# Side-chain choices for a nanobody against an actinomycete transcriptional regulator

The target is a transcriptional regulator from Actinomycetes, possibly a single domain of the full protein. Its binding site combines a helical face, nearby loops and the exposed edge of a β-sheet.

Target sequence: MEPDQPSYISYEEFGRRFLEYAVSEQRIAEAFGELTGAAFDFGPIGVGPGRLAKVTAQVELGRPRILRYVDAFISFELTIPLHVDLVVDLAVDRSRFRVDGTVHLHLTARTADPLRVIIDIAEPRPADVRVNVASATKRGQLLRVLASVDHEIRRFVARYIAEEIRKPEIAAVRNIDVATRLDAAWKL

Starting nanobody: EVQLLESGGGLVQPGGSLRLSCAASGFTFRSSDMSWVRQAPGKGPEWVSGIRGSTGKTYYADSVKGRFTISRDNSKNTLYLQMNSLRAEDTAVYYCAREIYDITVILVDYRGQGTLVTVSS

This is the structural model for those sequences.
Amino acid sequence: MEPDQPSYISYEEFGRRFLEYAVSEQRIAEAFGELTGAAFDFGPIGVGPGRLAKVTAQVELGRPRILRYVDAFISFELTIPLHVDLVVDLAVDRSRFRVDGTVHLHLTARTADPLRVIIDIAEPRPADVRVNVASATKRGQLLRVLASVDHEIRRFVARYIAEEIRKPEIAAVRNIDVATRLDAAWKL
Amino acid sequence: EVQLLESGGGLVQPGGSLRLSCAASGFTFRSSDMSWVRQAPGKGPEWVSGIRGSTGKTYYADSVKGRFTISRDNSKNTLYLQMNSLRAEDTAVYYCAREIYDITVILVDYRGQGTLVTVSS
């Protein structure tokens, strides 16, 4: 049996494959796994005439869907399910609703001097939180109440996600110092 | 080797309908969770719809709910997407995908050539 010959590739192809290996779906999944099942509260906030209606919400994040693609850059589209349980308090009446939506994140892998891999995470804006809170009801008074807080709930969710992507678990994948890690390997 | 072959795309007027198909091979289709992903020109990929292998339960992105129907035929290893009431914003290359569930995330694995759907007057 003759020994196998290596399949040589260019320096450019090696660099591309190195980046694809370093910025894998699994590595992104590990960083963002902490968001699955996260739950947090919004409100109470007064709305409507005289701000007499009180709205509270419990928000829960589901399991992200991760789509990786390669064009000029290695990129990821993350879609995070969003579940909103709402309580509207109208002095003598209390109504409960459940609304589902999504949060959308875009990630791009970049390379930078000196030998760094940067994961550029576009921080979500309220427009990236796709939910229609007012759709929870057809009742006119309740519909107007829910419509009046819709943008505040989306803003709140966007801010929560923005803070979560700054935490160490996700921050660790945003700036990878390849040179330092290569030096630590010492066998090179 | 996993293969996913999409077909059924074409040019259609707004309000029209198309049915996409995906022939699957190289894995146990009946037990696999499957989905459709689309990519409009110049945009990132967007998850459209999914179907669980174990229960057959279906899921849809809000942008397509009520207009699109995902289904499967396990005897033919084929995934379908019935698209009704098509709009210009539905113009995209459509891919079928496997969903790989782990405890914290869902990896959406698509690898075919896709099938182009163009919605225009």
């Amino acid at each position: 049996m003759e020994p196998d010959q290596p399949s040589y590739i260019s320096y450019e192809e090696f660099g591309r494959r190195f980046l694809e290996y370093a910025v894998s779906e699994q590595r992104i999944a590990e960083a963002f796994g902490e968001l699955t099942g996260a739950a947090f509260d919004f409100g109470p906030i007064g709305v409507g005439p005289g701000r007499l209606a009180k709205v509270t919400a419990q928000v829960e994040l589901g399991r992200p869907r991760i789509l990786r693609y390669v064009d000029a850059f290695i990129s990821f589209e993350l879609t995070i399910p969003l579940h909103v349980d709402l309580v509207v308090d109208l002095a003598v009446d209390r109504s409960r609703f459940r609304v589902d939506g999504t949060v959308h994140l875009h990630l791009t892998a970049r390379t930078a001097d000196p030998l760094r891999v940067i994961i550029d995470i576009a921080e979500p804006r309220p427009a990236d939180v796709r939910v229609n809170v007012a759709s929870a009801t057809k009742r006119g008074q309740l519909l107007r109440v829910l419509a009046s807080v819709d943008h505040e709930i989306r803003r709140f969710v966007a801010r929560y996600i923005a803070e979560e992507i700054r935490k160490p678990e996700i921050a660790a994948v945003r700036n990878i110092d390849v040179a330092t890690r290569l030096d630590a390997a010492w066998k090179l | 080797e996993v293969q996913l072959l999409e077909s059924g795309g074409g040019l259609v007027q707004p309000g029209g309908s198309l049915r996409l198909s995906c022939a699957a091979s190289g894995f146990t289709f009946r037990s696999s969770d499957m989905s459709w992903v689309r990519q409009a020109p110049g945009k990132g990929p967007e998850w459209v719809s999914g179907i669980r292998g174990s229960t057959g339960k279906t899921y849809y992105a809000d942008s397509v709910k009520g207009r699109f129907t995902i289904s499967r035929d396990n005897s033919k290893n084929t995934l379908y997407l019935q698209m009704n009431s098509l709009r210009a914003e539905d113009t995209a290359v459509y891919y079928c995908a496997r969903e790989i569930y782990d405890i914290t995330v869902i990896l959406v694995d698509y690898r075919g050539q896709g099938t182009l759907v163009t919605v225009s007057s």

All structures and binding outcomes here are computational estimates, and none has been measured. Residues are numbered sequentially along each chain, without an antibody numbering scheme.

The binder's third complementarity-determining region (CDR3) lies along target Arg63 to Leu67 and reaches the target helix bearing Ala29 and Gly33. Each round tries one binder substitution in the working design, meaning the best variant so far. Residues belong to the binder unless identified as the target's.

## CDR3 along the target's strand and helix

Val108 rests against target Arg65 and Leu67, and its backbone hydrogen-bonds to that of target Ile66. Is the Val108Tyr variant expected to bind worse? Yes, far worse, so valine stays. The variant has no reliably predicted placement on the target. An aromatic ring may be too bulky where the two backbones run close together.

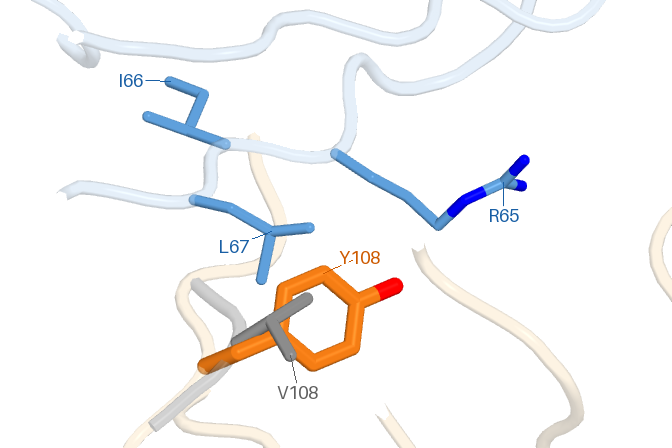
Val108Tyr beside target Arg65, Ile66 and Leu67, with the old side chain gray, the new one orange and target residues blue. Throughout, dashed lines are the polar contacts of just the one model drawn; only those that persist from model to model count as bonds in the text.

Thr104 touches target Gly33 and makes a backbone hydrogen bond to target Thr36. What verdict would you give Thr104Lys? Favourable: predicted binding goes up, and lysine enters the working design. It keeps both contacts and adds a salt bridge to target Glu34. The gain plausibly comes from bringing a long, positive side chain to an acidic part of the helix.

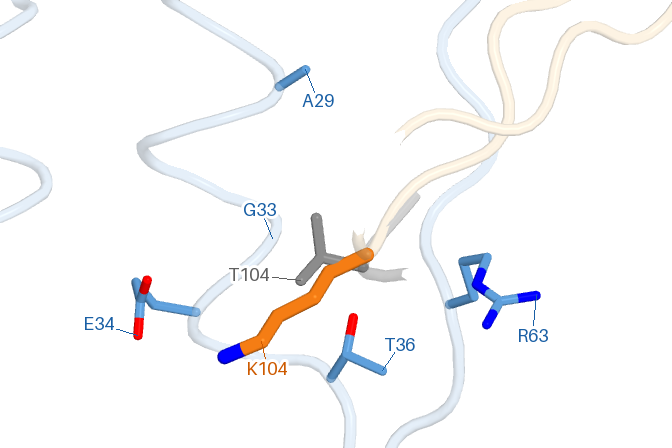
Thr104Lys with target Gly33, Glu34 and Thr36.

In this working design, Leu107 leans on target Ile66. Where does Leu107Phe land by comparison? On par in predicted binding, so leucine is retained. Phenylalanine keeps that contact and also reaches target Glu25, Gln26 and Ala29. The ring seems to have room, but the contacts do not explain why touching more brings no gain.

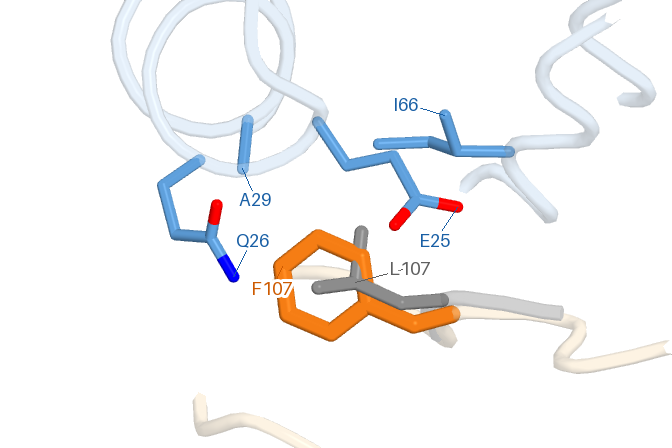
Leu107Phe with target Glu25, Gln26, Ala29 and Ile66.

Ile106 lies against target Arg63 and Arg65 while hydrogen-bonding, backbone to backbone, with target Pro64 and Ile66. Would Ile106Thr make the complex more or less stable? Much less stable in the prediction, and it is set aside. Threonine preserves the backbone bonds but loses the packing against both arginines. Its smaller, more polar side chain probably covers their hydrocarbon stems poorly.

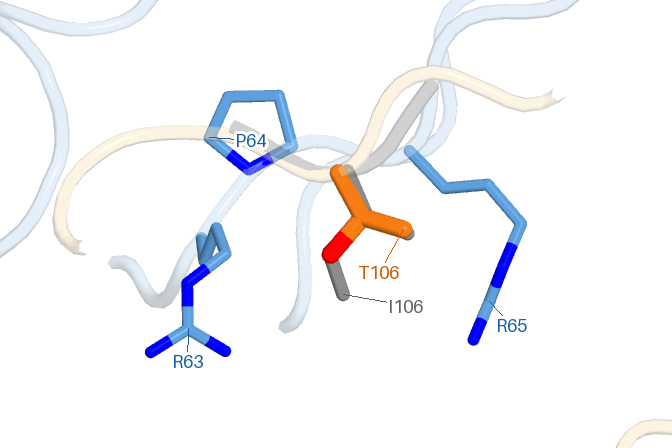
Ile106Thr with target Arg63, Pro64 and Arg65.

Lys104 contacts target Gly33 and Thr36 and pairs its charge with target Glu34. Is Lys104Gln likely to make the binder stickier? No, it is predicted to be far less sticky, so lysine remains. Glutamine holds the first two contacts but lacks the salt bridge, which suggests that a long polar side chain cannot stand in for the positive charge.

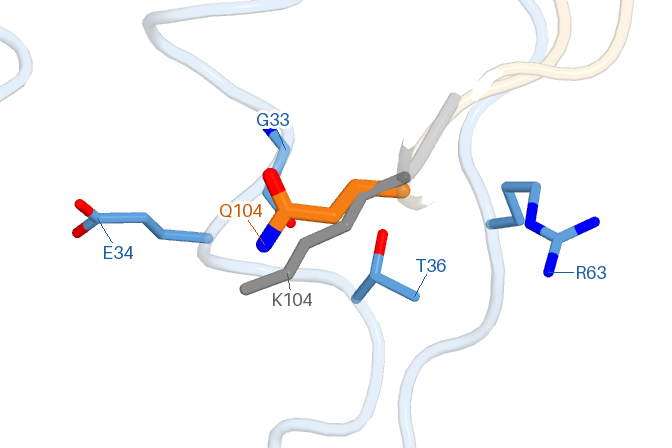
Lys104Gln with target Gly33, Glu34 and Thr36.

Val108 still sits against target Arg65 and Leu67, its backbone bonded to target Ile66. With Lys104 now present, does Val108Tyr improve, impair or maintain binding? It greatly impairs predicted binding and is dropped again. No dependable arrangement of the complex emerges, so the lysine apparently cannot offset the likely crowding.

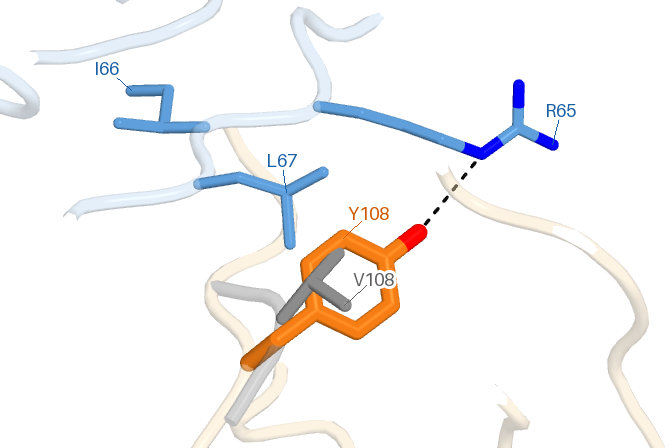
Val108Tyr in the Lys104 design, with target Arg65, Ile66 and Leu67.

Ile106 spans target Arg63 and Arg65, and leucine has the same atoms, branched differently. Is Ile106Leu going to bind worse? Yes, the prediction is far worse, and isoleucine is kept. The variant's position is too uncertain to assign contacts. Isoleucine branches at the β-carbon, next to the backbone, which favors an extended strand. Since β-branched threonine also fares badly, the site probably needs both this shape and enough nonpolar bulk.

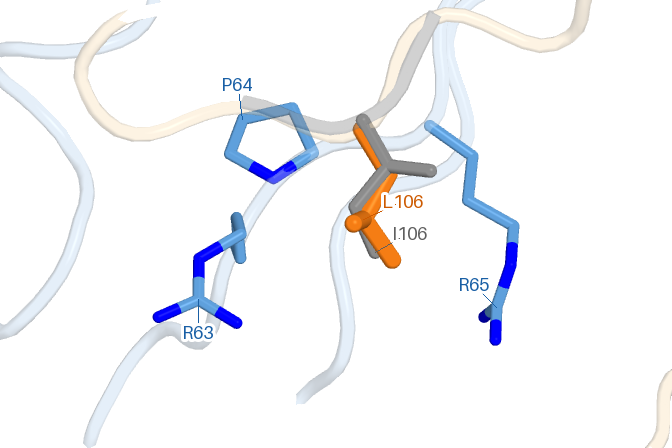
Ile106Leu with target Arg63, Pro64 and Arg65.

## The helix–strand junction and the approach to target Arg65

Val105 nestles among target Ala29, Pro64 and Ile66. How would you judge Val105Asp? Strongly unfavourable: computed binding falls, and the working design is unchanged. No trustworthy bound structure is obtained. A carboxylate here would probably have to shed water without finding a polar partner among these nonpolar side chains.

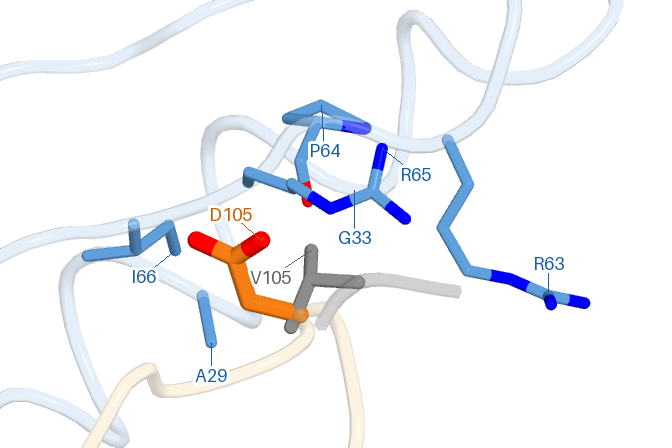
Val105Asp laid onto the earlier design's pose, with target Ala29, Pro64 and Ile66.

Glu99 forms a salt bridge with target Arg65. Where does Glu99Asp rank against the working design? Far below it in predicted binding, so glutamate stays. How the variant would sit on the target is unresolved. Aspartate has the same charge but is one methylene shorter, so it may not reach the arginine well.

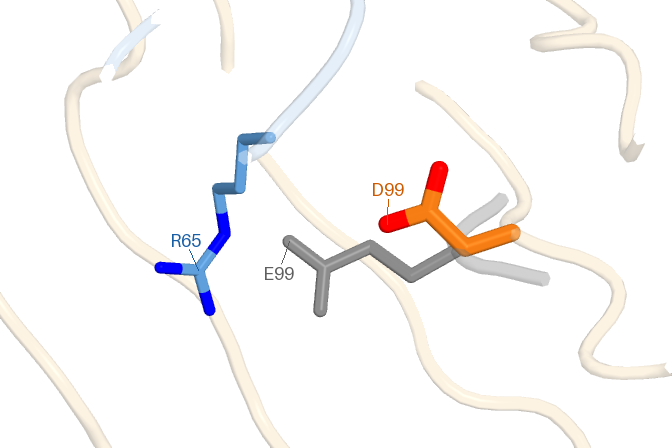
Glu99Asp laid onto the earlier design's pose, with target Arg65.

Val105Lys puts a positive charge where valine meets target Ala29, Pro64 and Ile66. Would the complex be more or less stable? It is predicted to be much less stable, and valine is retained. The modelling settles on no clear binding position. Taken with aspartate, lysine suggests that this nonpolar niche suits neither charge, even though lysine helps just one position away.

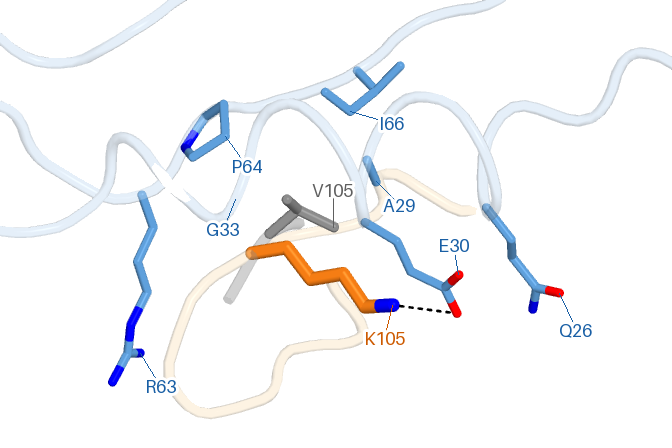
Val105Lys with target Ala29, Glu30, Pro64 and Ile66.

Asp102 has no consistent contact with the target at this stage. Is Asp102Gly likely to make the binder stickier? No, it is expected to be far less sticky and is not adopted. The variant cannot be placed with confidence, and direct contacts do not explain the loss. Aspartate may help shape CDR3, or glycine may leave the loop too flexible.

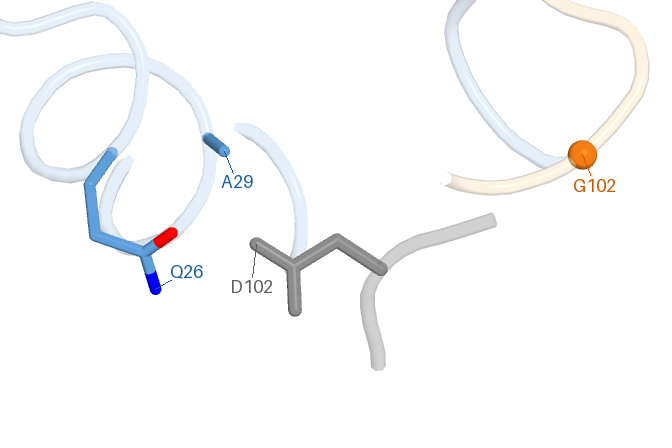
Asp102Gly laid onto the earlier design's pose, with target Gln26 and Ala29.

Val105Gln brings an uncharged amide to valine's place among target Ala29, Pro64 and Ile66. Would you estimate that it improves, impairs or maintains binding? It sharply impairs computed binding, so valine remains. Again there is no reliable bound arrangement. Charge alone cannot account for the results at this position; polarity or poor fit is the likelier common cause.

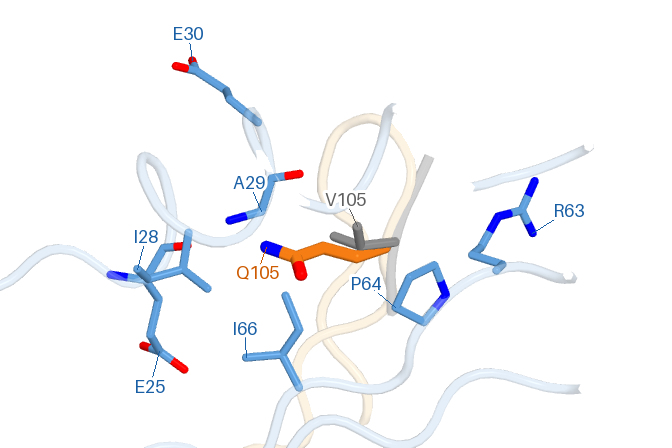
Val105Gln laid onto the earlier design's pose, with target Ala29, Pro64 and Ile66.

Glu99Lys reverses the charge of the residue paired with target Arg65. Is this variant expected to bind worse? Yes, far worse, and glutamate is kept. Its placement is uncertain, but lysine would presumably turn attraction into repulsion. Together with the aspartate result, this points to a need for both negative charge and reach.

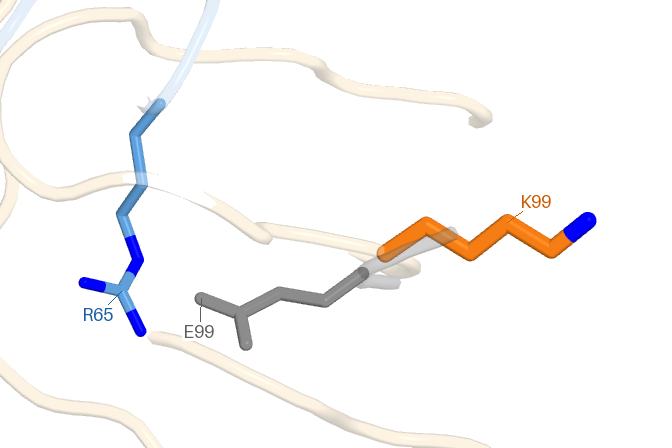
Glu99Lys laid onto the earlier design's pose, with target Arg65.

## Around target Arg63 and the helical face

Tyr101 lies against target Arg63. What verdict would you give Tyr101Ile? Favourable: predicted binding rises, and Ile101 joins Lys104 in the working design. Isoleucine only grazes that arginine, and Val105 loses contact with target Pro64, so the contacts do not explain the gain. A β-branched residue might suit the local backbone better.

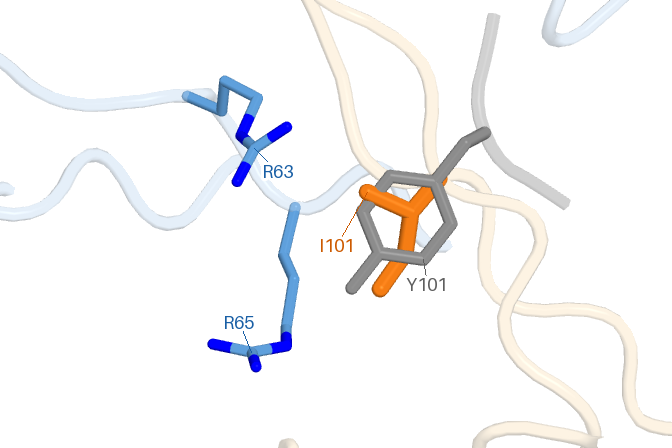
Tyr101Ile with target Arg63 and Arg65.

Ile106 now rests on target Arg65 and keeps its backbone bonds to target Pro64 and Ile66. Where does Ile106Phe land relative to the working design? Far below it in the prediction, so isoleucine stays. No convincing bound position is found. The ring may crowd the paired strands, and, like leucine, phenylalanine is nonpolar but lacks β-branching.

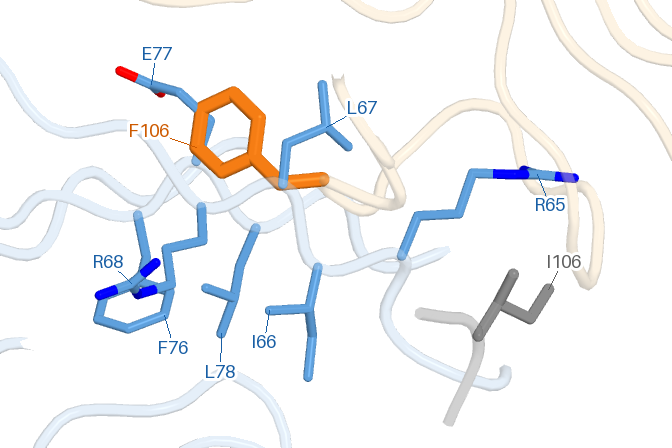
Ile106Phe laid onto the earlier design's pose, with target Arg65, Ile66, Leu67 and Glu77.

Ile103 only brushes target Thr36 and Arg63. If Ile103His went into the binder, would the complex be more or less stable? More stable, as modelled, and His103 is carried forward. Histidine settles against target Ala29 and Glu30, Lys104 gains packing with target Thr36, and Val105 regains target Pro64. Meanwhile, Lys104 loses its salt bridge to target Glu34, and Asp102 loses a backbone hydrogen bond it has by now formed with target Arg63. A better seat on the helix may outweigh these losses.

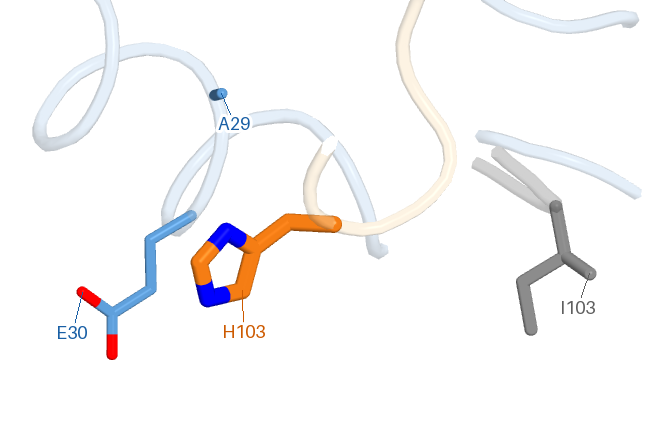
Ile103His with target Ala29 and Glu30, the old binder laid onto the new pose.

His103 now touches target Ala29 and Glu30. Is His103Tyr likely to make the binder stickier? No, it is predicted to be less sticky, and histidine remains. Tyrosine contacts target Glu30 and Gly33 and hydrogen-bonds to target Glu34, but leaves target Ala29. The smaller ring's fit may be worth more than the added hydrogen bond.

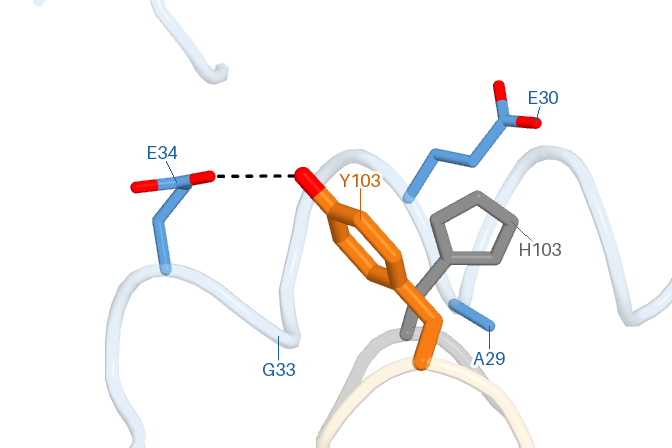
His103Tyr with target Ala29, Glu30, Gly33 and Glu34.

Val105 again meets target Ala29, Pro64 and Ile66. Does Val105Ile, which adds one carbon, improve, impair or maintain binding? It impairs predicted binding, so valine is kept. Isoleucine touches target Ala29 and Pro64 but loses target Ile66, while His103 parts from target Glu30. The extra bulk probably nudges the loop out of a snug fit, though the penalty is smaller than for the polar replacements.

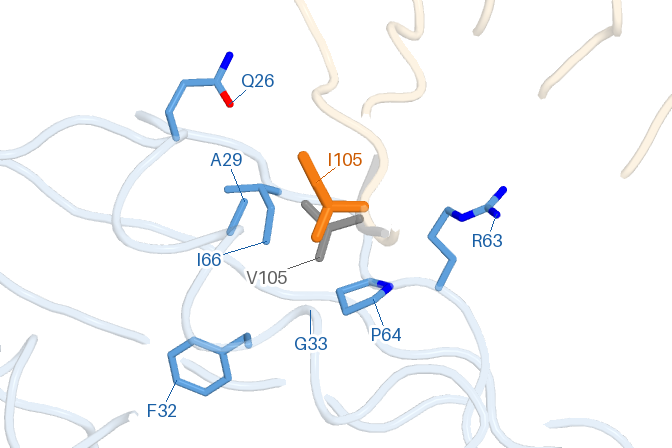
Val105Ile with target Ala29, Pro64 and Ile66.

## The whole interface

The best design in this series is Thr104Lys + Tyr101Ile + Ile103His. It ranks far above the start in predicted binding, and its interface is modelled with confidence.

Final sequence: EVQLLESGGGLVQPGGSLRLSCAASGFTFRSSDMSWVRQAPGKGPEWVSGIRGSTGKTYYADSVKGRFTISRDNSKNTLYLQMNSLRAEDTAVYYCAREIIDHKVILVDYRGQGTLVTVSS

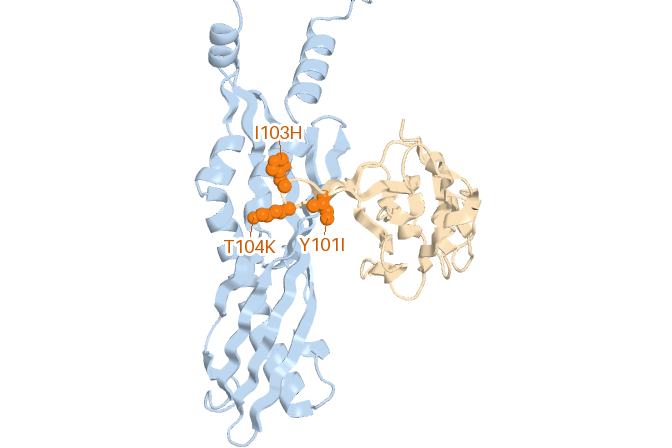
The final complex, with the target pale blue, the binder pale orange and the side chains that differ from the start as orange spheres.

The predictions favor a CDR3 that pairs with the target's strand through the backbones of Ile106 and Val108. Around it, framework Val37, Pro45 and Trp47 together cover target Arg65, Leu67, Tyr69 and Glu77, and Tyr110 hydrogen-bonds to the backbone of target Arg68. These supporting positions are never varied, so their preferences remain open.

Toward the helix, the predictions favor histidine at binder position 103 over isoleucine or tyrosine, and lysine at 104 over threonine or glutamine, although its salt bridge is absent from the final model. Isoleucine is preferred to tyrosine at 101, while 107 accepts leucine and phenylalanine about equally.

At the core, they favor closely fitting, nonpolar, β-branched side chains: valine at 105, isoleucine at 106 and valine at 108, with glutamate at 99 to reach target Arg65. They argue against polar or larger residues at 105, a change of size or branching at 106, tyrosine at 108, a shorter or positive side chain at 99, and glycine in place of Asp102.